# Fitting a nanobody to a sterol-binding protein

How do you cover exposed oily side chains when arginines lie among them? Nonpolar surfaces favor burial, while charges need water or a polar partner. This largely helical site on an Actinomycetes sterol-binding protein presents both.

Target: MADVEDVRAALDQVVATLDDVDDATRARIPDIAVAALVRDHSLAVAADLRGGRLTDVRDVDLVAFRAARLRLTMDSDVLLDLVEGRLSFGRAWARGRVKVDAHLRDLFLLRSFL

Starting nanobody: QVQLVESGGGSVQAGGSLRLSCAASGYTSGIFLMGWFRQAPGKEREGVAALLVQTGITYYADSVKGRFTVSLDNAKNTVYLQMNSLKPEDTALYYCAAIVLPGYTGGRDVAYDYWGQGTQVTVSA

The two are predicted to dock like this:
């Protein structure tokens, strides 16, 4: 279980990583609103993924998290593994280490993160 | 390198049932997600149901929840769509789709989607 400082640093790293992707990668990333829950810290954040960048990153309560159309749920150790490149998102999703709650129409949009 | 072949379409009256099948062949080991889409004339293609191959977790459109069930026979690489309580608005060309994820086993390759030719479902009032 990572501490809260490491969780916040990992979330910042996600934003920074997306800011640095090349144009070809960026063109494949969909525009979609997303919420994430770091379950073992009860920490929920929401953001808009637009033009391959995360914008409007903000803390939300669990009511707002549950209302979001695309929801990701993971423990803090999984978040750190993803950010540090030890685990790919596609593998984490396929193995149930990240829970993805989404409308069916959005699932194929997520293929660019796989 | 993945081929998808649908079968089981046809005409039924409202309230009836049909079972669609989609057999996958070729290099199927990388299939991550399999599912069903449909397109009525003049409308956009929409997702109907899908499942994650490794975990069996399923996803459904709100319009079909409780009426349709997606399932997988891993031994045959075949996904099924059981459609019960059919309504005229379910009339559409139904497509099987698969997402192949080379990174499913650890790679960073781009995901590819494969589509079948479609099978017609017609529900009369």
């Amino acid at each position: 279980m990572a501490d809260v400082e490491d969780v916040r640093a990992a979330l910042d790293q996600v934003v920074a990583t997306l800011d640095d992707v090349d144009d070809a990668t960026r063109a494949r990333i969909p525009d979609i609103a997303v919420a994430a829950l770091v379950r073992d810290h009860s920490l929920a954040v929401a953001a808009d993924l637009r033009g391959g960048r995360l914008t409007d990153v903000r803390d939300v309560d669990l009511v707002a998290f549950r209302a979001a159309r695309l929801r990701l749920t993971m423990d803090s150790d999984v978040l750190l593994d993803l950010v540090e490149g030890r685990l790919s998102f596609g593998r984490a999703w396929a193995r149930g280490r990240v829970k993805v709650d989404a409308h069916l129409r959005d699932l194929f949009l997520l293929r660019s993160f796989l | 390198q993945v081929q998808l072949v649908e079968s089981g379409g046809g005409s039924v009256q409202a309230g009836g049932s049909l079972r669609l099948s989609c057999a996958a062949s070729g290099y199927t080991s990388g299939i991550f997600l399999m599912g069903w889409f449909r397109q009525a004339p003049g409308k956009e293609r929409e997702g109907v149901a899908a499942l994650l191959v490794q975990t069996g977790i399923t996803y459904y459109a709100d319009s079909v929840k409780g009426r349709f069930t997606v399932s997988l026979d891993n031994a045959k690489n075949t996904v099924y769509l059981q459609m019960n309580s059919l309504k005229p608005e379910d009339t559409a060309l139904y497509y099987c789709a698969a997402i192949v994820l080379p990174g499913y086993t650890g790679g960073r390759d781009v995901a590819y989607d494969y589509w079948g030719q479609g099978t017609q479902v017609t529900v009369s009032a």

All structures and binding effects here come from evaluating computer models, not from measurement. Numbering is sequential along each chain, not an antibody scheme. Every mutation is in the nanobody, and each trial modifies the parent, the best design so far.

## F32V, L33N, L101Q

Is this trio an upgrade for binding? No, it is predicted to be a large downgrade. In the parent, Phe32 in CDR1 rests on target Trp93, Ala94 and Leu114, Leu33 grazes target Phe108, and Leu101 in CDR3 meets target Gly90 and Leu114. The variant cannot be placed reliably, perhaps because it gives up so much nonpolar surface.

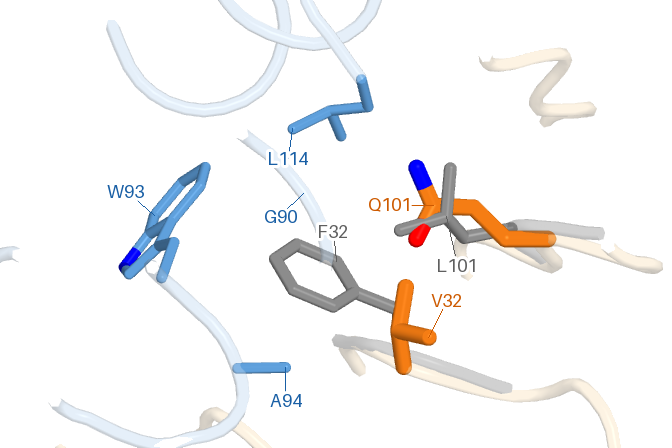
F32V and L101Q, overlaid on the parent's pose near target Trp93 and Leu114, with old side chains gray, new ones orange and target residues blue. These views use one predicted model apiece and draw its polar contacts as dashes; the discussion ignores those that don't recur across predictions.

## F32I, Y59R, L101M

What happens to binding in this variant? It is predicted to fall sharply, and no dependable complex emerges. The parent's Tyr59, in CDR2, hydrogen-bonds to target Trp93 and the Val100 backbone while lying against Leu104 and Leu107. Arginine may suit that oily setting poorly, though any of the mutations could be responsible.

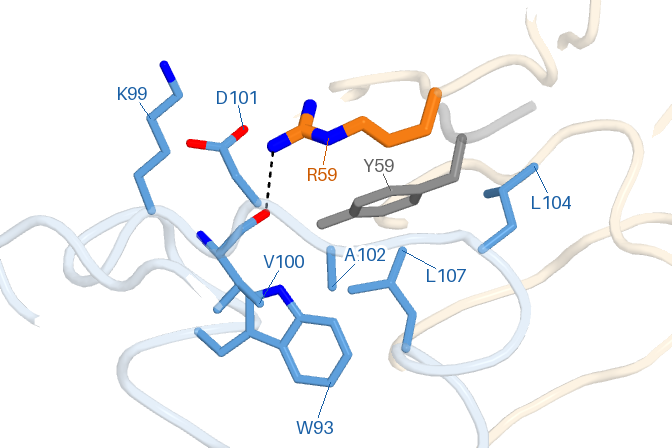
Y59R near target Trp93, Val100 and Leu104.

## A50P, L101W, D109M

Should we expect these to improve the binder? No, expect a steep decline. Ala50 in CDR2 and Asp109 in CDR3 only brush target Leu104 and Leu114, respectively. Proline could distort the backbone and tryptophan could crowd the interface, but the variant's placement is too uncertain to tell.

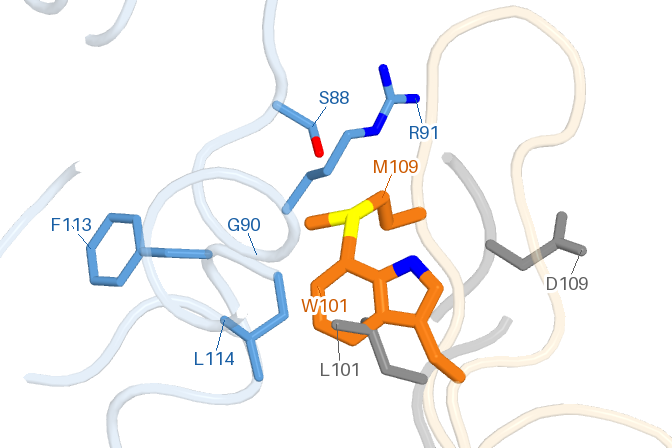
D109M and L101W, overlaid on the parent's pose near target Gly90 and Leu114.

## T55S

Is T55S likely to hurt the interaction? No, it is predicted to help. Thr55 in CDR2 leans on target Arg95, whereas serine hydrogen-bonds to the backbone of target Ala94. Dropping the methyl group may let the hydroxyl reach that partner. Target Gly90 also trades the binder's Leu101 for Phe32. This variant becomes the parent.

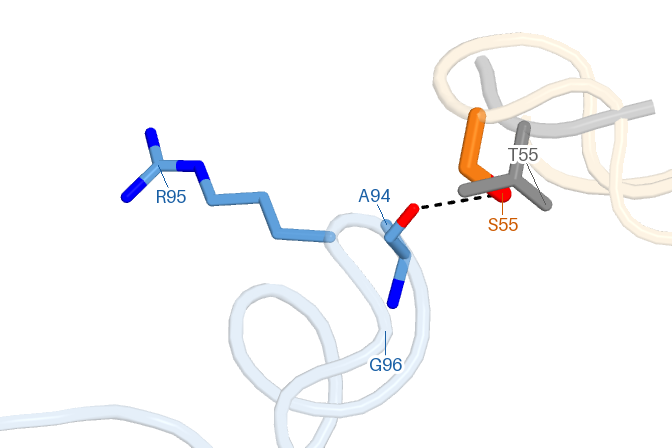
T55S beside target Ala94 and Arg95.

## A111S, D113L

Is complex formation favored or disfavored by this CDR3 pair? Favored, the models predict. Leu113 gives up aspartate's salt bridge to target Arg111 and lies against that arginine and target Phe108. The binder's Ser111 also meets target Arg111, where alanine met Leu114. Nonpolar cover may be worth more here than the charge pair, though neither mutation is tested alone. Both are carried forward.

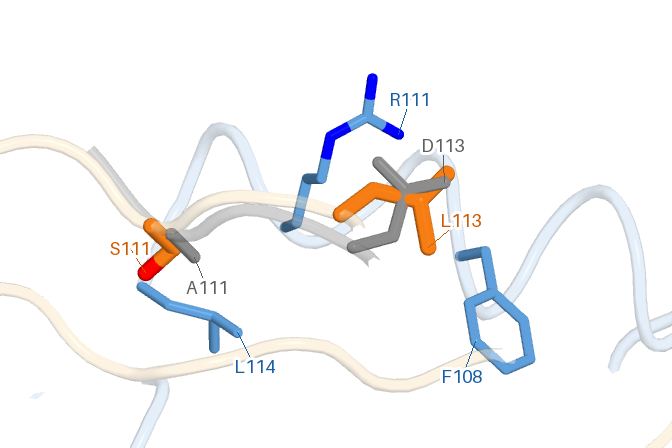
D113L and A111S near target Phe108, Arg111 and Leu114.

## F32H, Q54E, Y112S

Gain, loss or wash? A predicted gain. His32 keeps phenylalanine's contacts with target Gly90, Trp93, Ala94 and Leu114. Glu54 in CDR2 retains glutamine's contact with target Ala94 and adds a salt bridge to Arg95, while Ser55 gains a backbone hydrogen bond to Ala94. Ser112 in CDR3 grazes target Arg111, where tyrosine had no lasting partner. The new charge pair is a plausible but unisolated cause. All three join the parent.

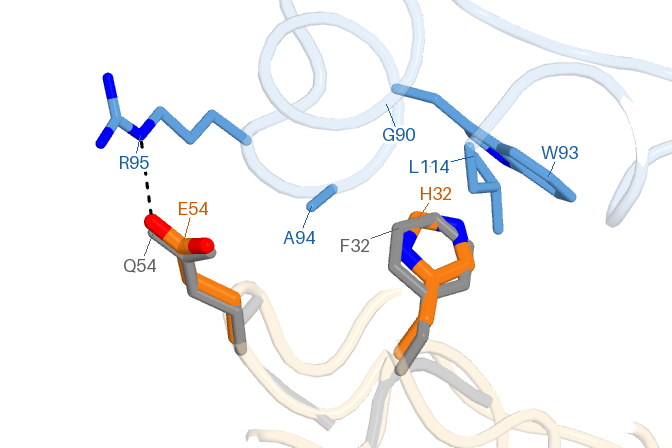
F32H and Q54E near target Trp93, Ala94 and Arg95.

## A98L, L113V

Is this CDR3 pair an upgrade? No, a large downgrade is predicted. Leu98 loses alanine's faint contact with target Phe108, and the shorter Val113 keeps only target Arg111. The nanobody shifts, taking His32 off target Gly90, Trp93 and Ala94. Uncovering Phe108 may contribute.

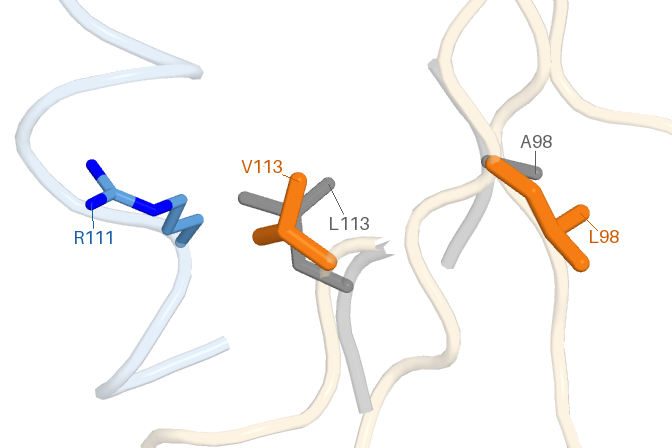
L113V and A98L near target Arg111, with the parent overlaid on the variant's pose.

## L33M, S55D, P102K

What happens to binding here? It likely drops a long way. Met33 extends beyond target Phe108 to Leu107 and Arg111, but Asp55 loses serine's hydrogen bonds to target Ala94; its carboxylate cannot donate one. Position 102 in CDR3 has no lasting partner before or after. The binder moves, and His32 again leaves target Trp93.

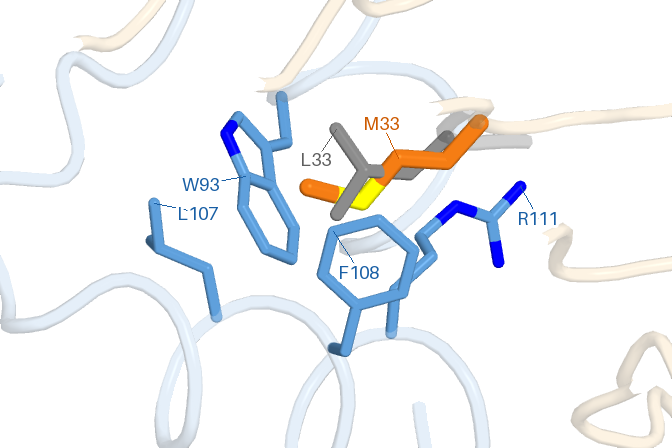
L33M near target Leu107, Phe108 and Arg111.

## L52W, E54D, A97S

Should we expect improvement from these? No, expect a major decline. Trp52 in CDR2 adds target Ala94 to leucine's contact with Trp93, while His32 loses Trp93, possibly through crowding. Asp54 keeps the salt bridge to target Arg95 but not glutamate's packing. Ser97 in CDR3 loses alanine's contact with target Phe108.

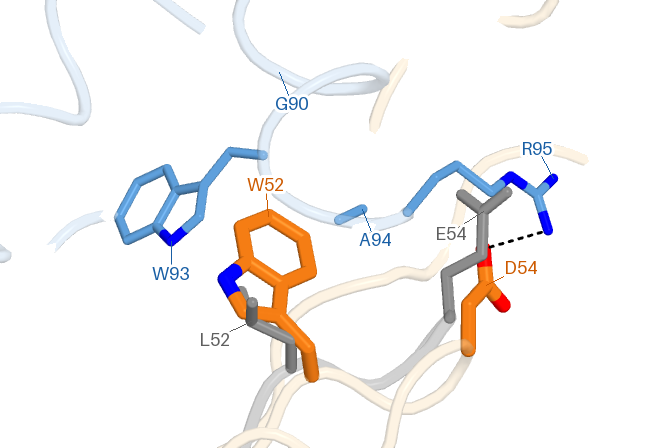
L52W and E54D near target Trp93, Ala94 and Arg95.

## S29G

Is S29G likely to hurt? No, the predicted interaction stays about the same. Neither residue at this CDR1 position steadily engages the target. The binder's Ser111 gains a hydrogen bond to the target Leu114 backbone, without evident benefit. The parent keeps Ser29.

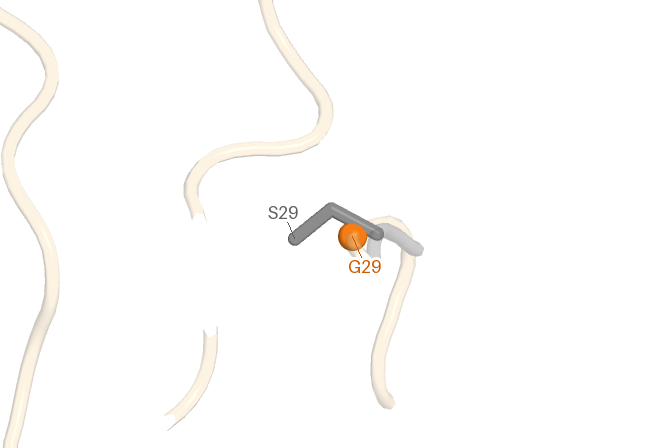
S29G, with no target residue close enough to draw.

## A50I

Does A50I favor or disfavor the complex? It is predicted to disfavor it strongly. Ala50 sits against target Phe108, whereas isoleucine meets Trp93 and Leu104. The nanobody repositions, and His32 loses target Gly90, Trp93 and Leu114. This spot apparently has room only for a small side chain.

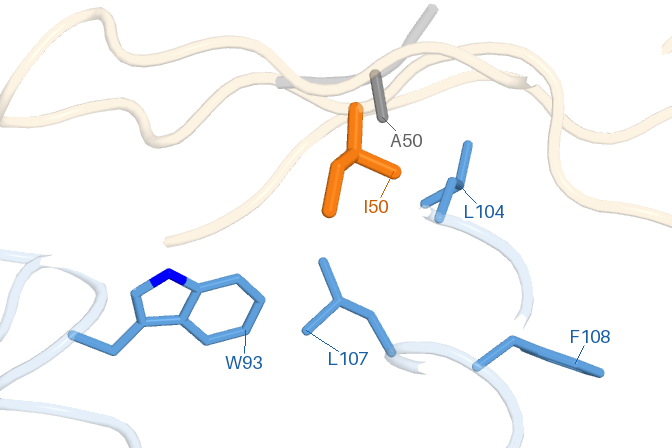
A50I among target Trp93, Leu104 and Phe108.

## I99F

Gain, loss or wash? A large predicted loss. Ile99 in CDR3 spans target Phe108 and Arg111, but phenylalanine keeps only the arginine. The binder's Ala50 also loses Phe108. Both side chains are hydrophobic, so shape is the likely problem.

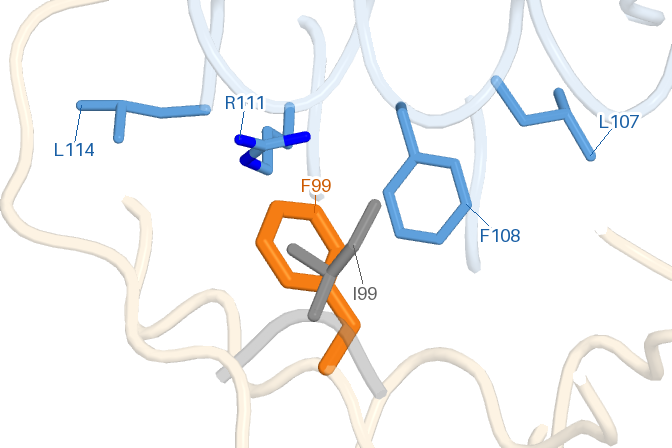
I99F near target Phe108 and Arg111.

## Y59I

Is Y59I an upgrade? No, the models make it a severe downgrade. Isoleucine touches target Trp93 and Leu104 but misses Leu107 and forms neither of tyrosine's hydrogen bonds. Ser55 also loses its backbone-to-backbone bond with target Ala94. The position seems to need both a ring's reach and a hydroxyl.

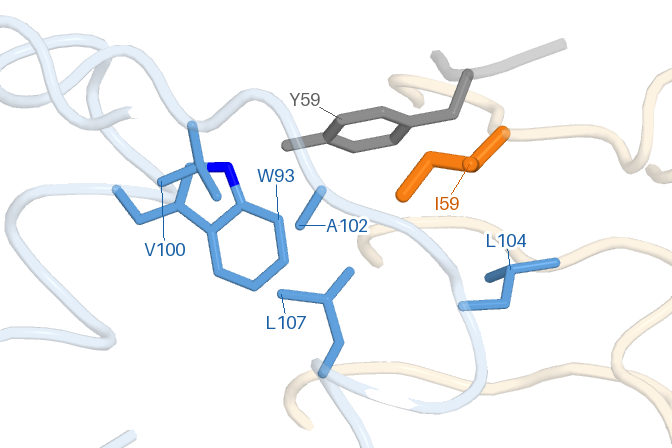
Y59I near target Trp93, Val100 and Leu104.

## L33Q

What does L33Q do to binding? It likely lowers it greatly. Leu33 now rests on target Phe108, whereas glutamine finds no stable partner. The binder shifts, and Glu54 stops packing against target Ala94 and Arg95. A polar amide is probably a poor cover for the aromatic ring.

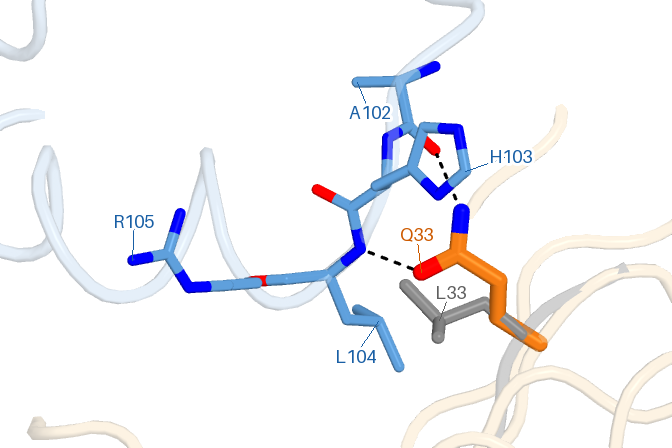
L33Q near target Leu104 and Arg105, with the parent overlaid on the variant's pose.

## A98S, L101Y, S111R

Should these CDR3 mutations improve the binder? No, expect a large decline. Ser98 loses alanine's light touch on target Phe108, though Tyr101 meets target Leu114 more fully than leucine does. The binder's new Arg111 keeps serine's contacts and hydrogen-bonds to the backbones of target Ser112 and Leu114. Yet the nanobody moves, and His32 leaves target Gly90, Trp93 and Ala94, which may outweigh those additions.

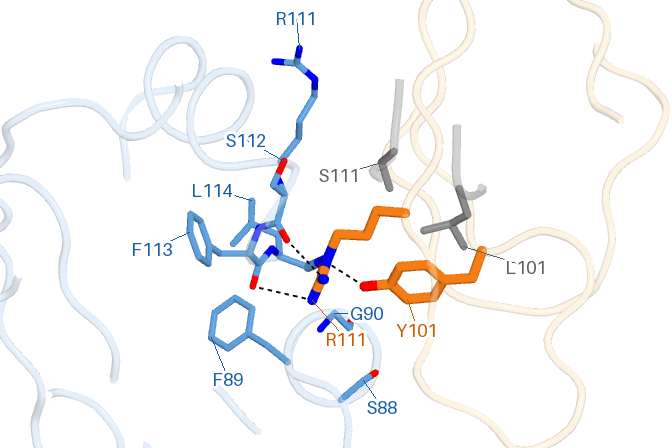
S111R and L101Y near target Arg111, Ser112 and Leu114.

## L52P, Y59T

Is this pair likely to hurt? Yes, badly, by prediction. Both parent residues engage target Trp93, and the variant has no trustworthy placement. Threonine is probably too short to replace tyrosine, and proline may bend CDR2, but their effects cannot be separated.

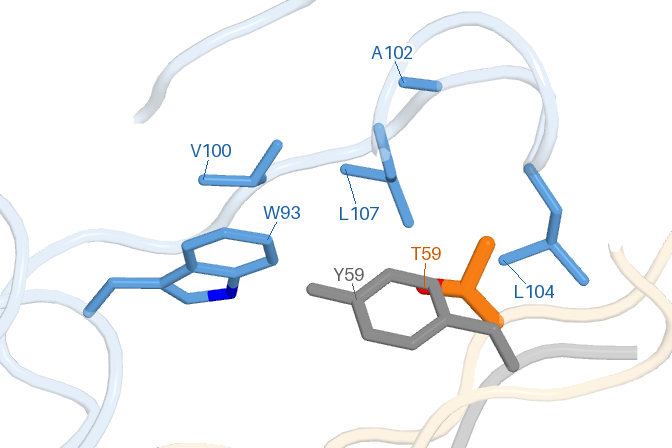
Y59T near target Trp93, Val100 and Leu107.

## S55R, I99K, S111A

Is the complex favored or disfavored by these? Strongly disfavored in the models, which settle on no reliable arrangement. The mutations replace Ser55, bonded to target Ala94; Ile99, against target Phe108 and Arg111; and Ser111, against target Arg111 and Leu114. Repulsion between the new positive charges and the target's arginines is one possible cause.

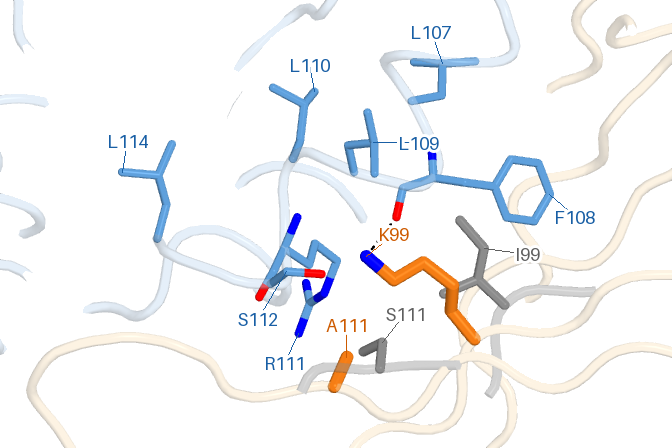
I99K and S111A near target Phe108, Arg111 and Leu114.

## What this target wants

The best design carries F32H, Q54E, T55S, A111S, Y112S and D113L. It is predicted to bind far better than the start, with a confidently modelled interface.

Final nanobody: QVQLVESGGGSVQAGGSLRLSCAASGYTSGIHLMGWFRQAPGKEREGVAALLVESGITYYADSVKGRFTVSLDNAKNTVYLQMNSLKPEDTALYYCAAIVLPGYTGGRDVSSLYWGQGTQVTVSA

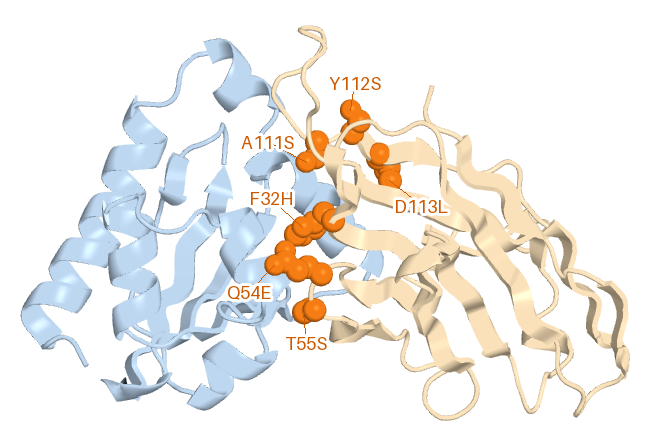
The final complex, with the target pale blue, the binder pale orange and side chains that differ from the start as orange spheres.

Around target Phe108, the predictions favor closely fitted nonpolar side chains: the binder's Leu33, framework Phe37, small Ala50 and Ala97, and aliphatic Ile99 and Leu113. The last two also lie along target Arg111, which needs no salt bridge from position 113.

Around target Trp93, they favor a flat ring at binder position 32, leucine at 52, and tyrosine at 59 for both packing and hydrogen bonds. At target Ala94 and Arg95, they favor a small hydroxyl at 55 and, less certainly, glutamate at 54.

They argue against extra bulk at 50, phenylalanine at 99, a polar amide at 33 and removing Tyr59. New contacts are also poor compensation when His32 comes away from the target helix bearing Trp93.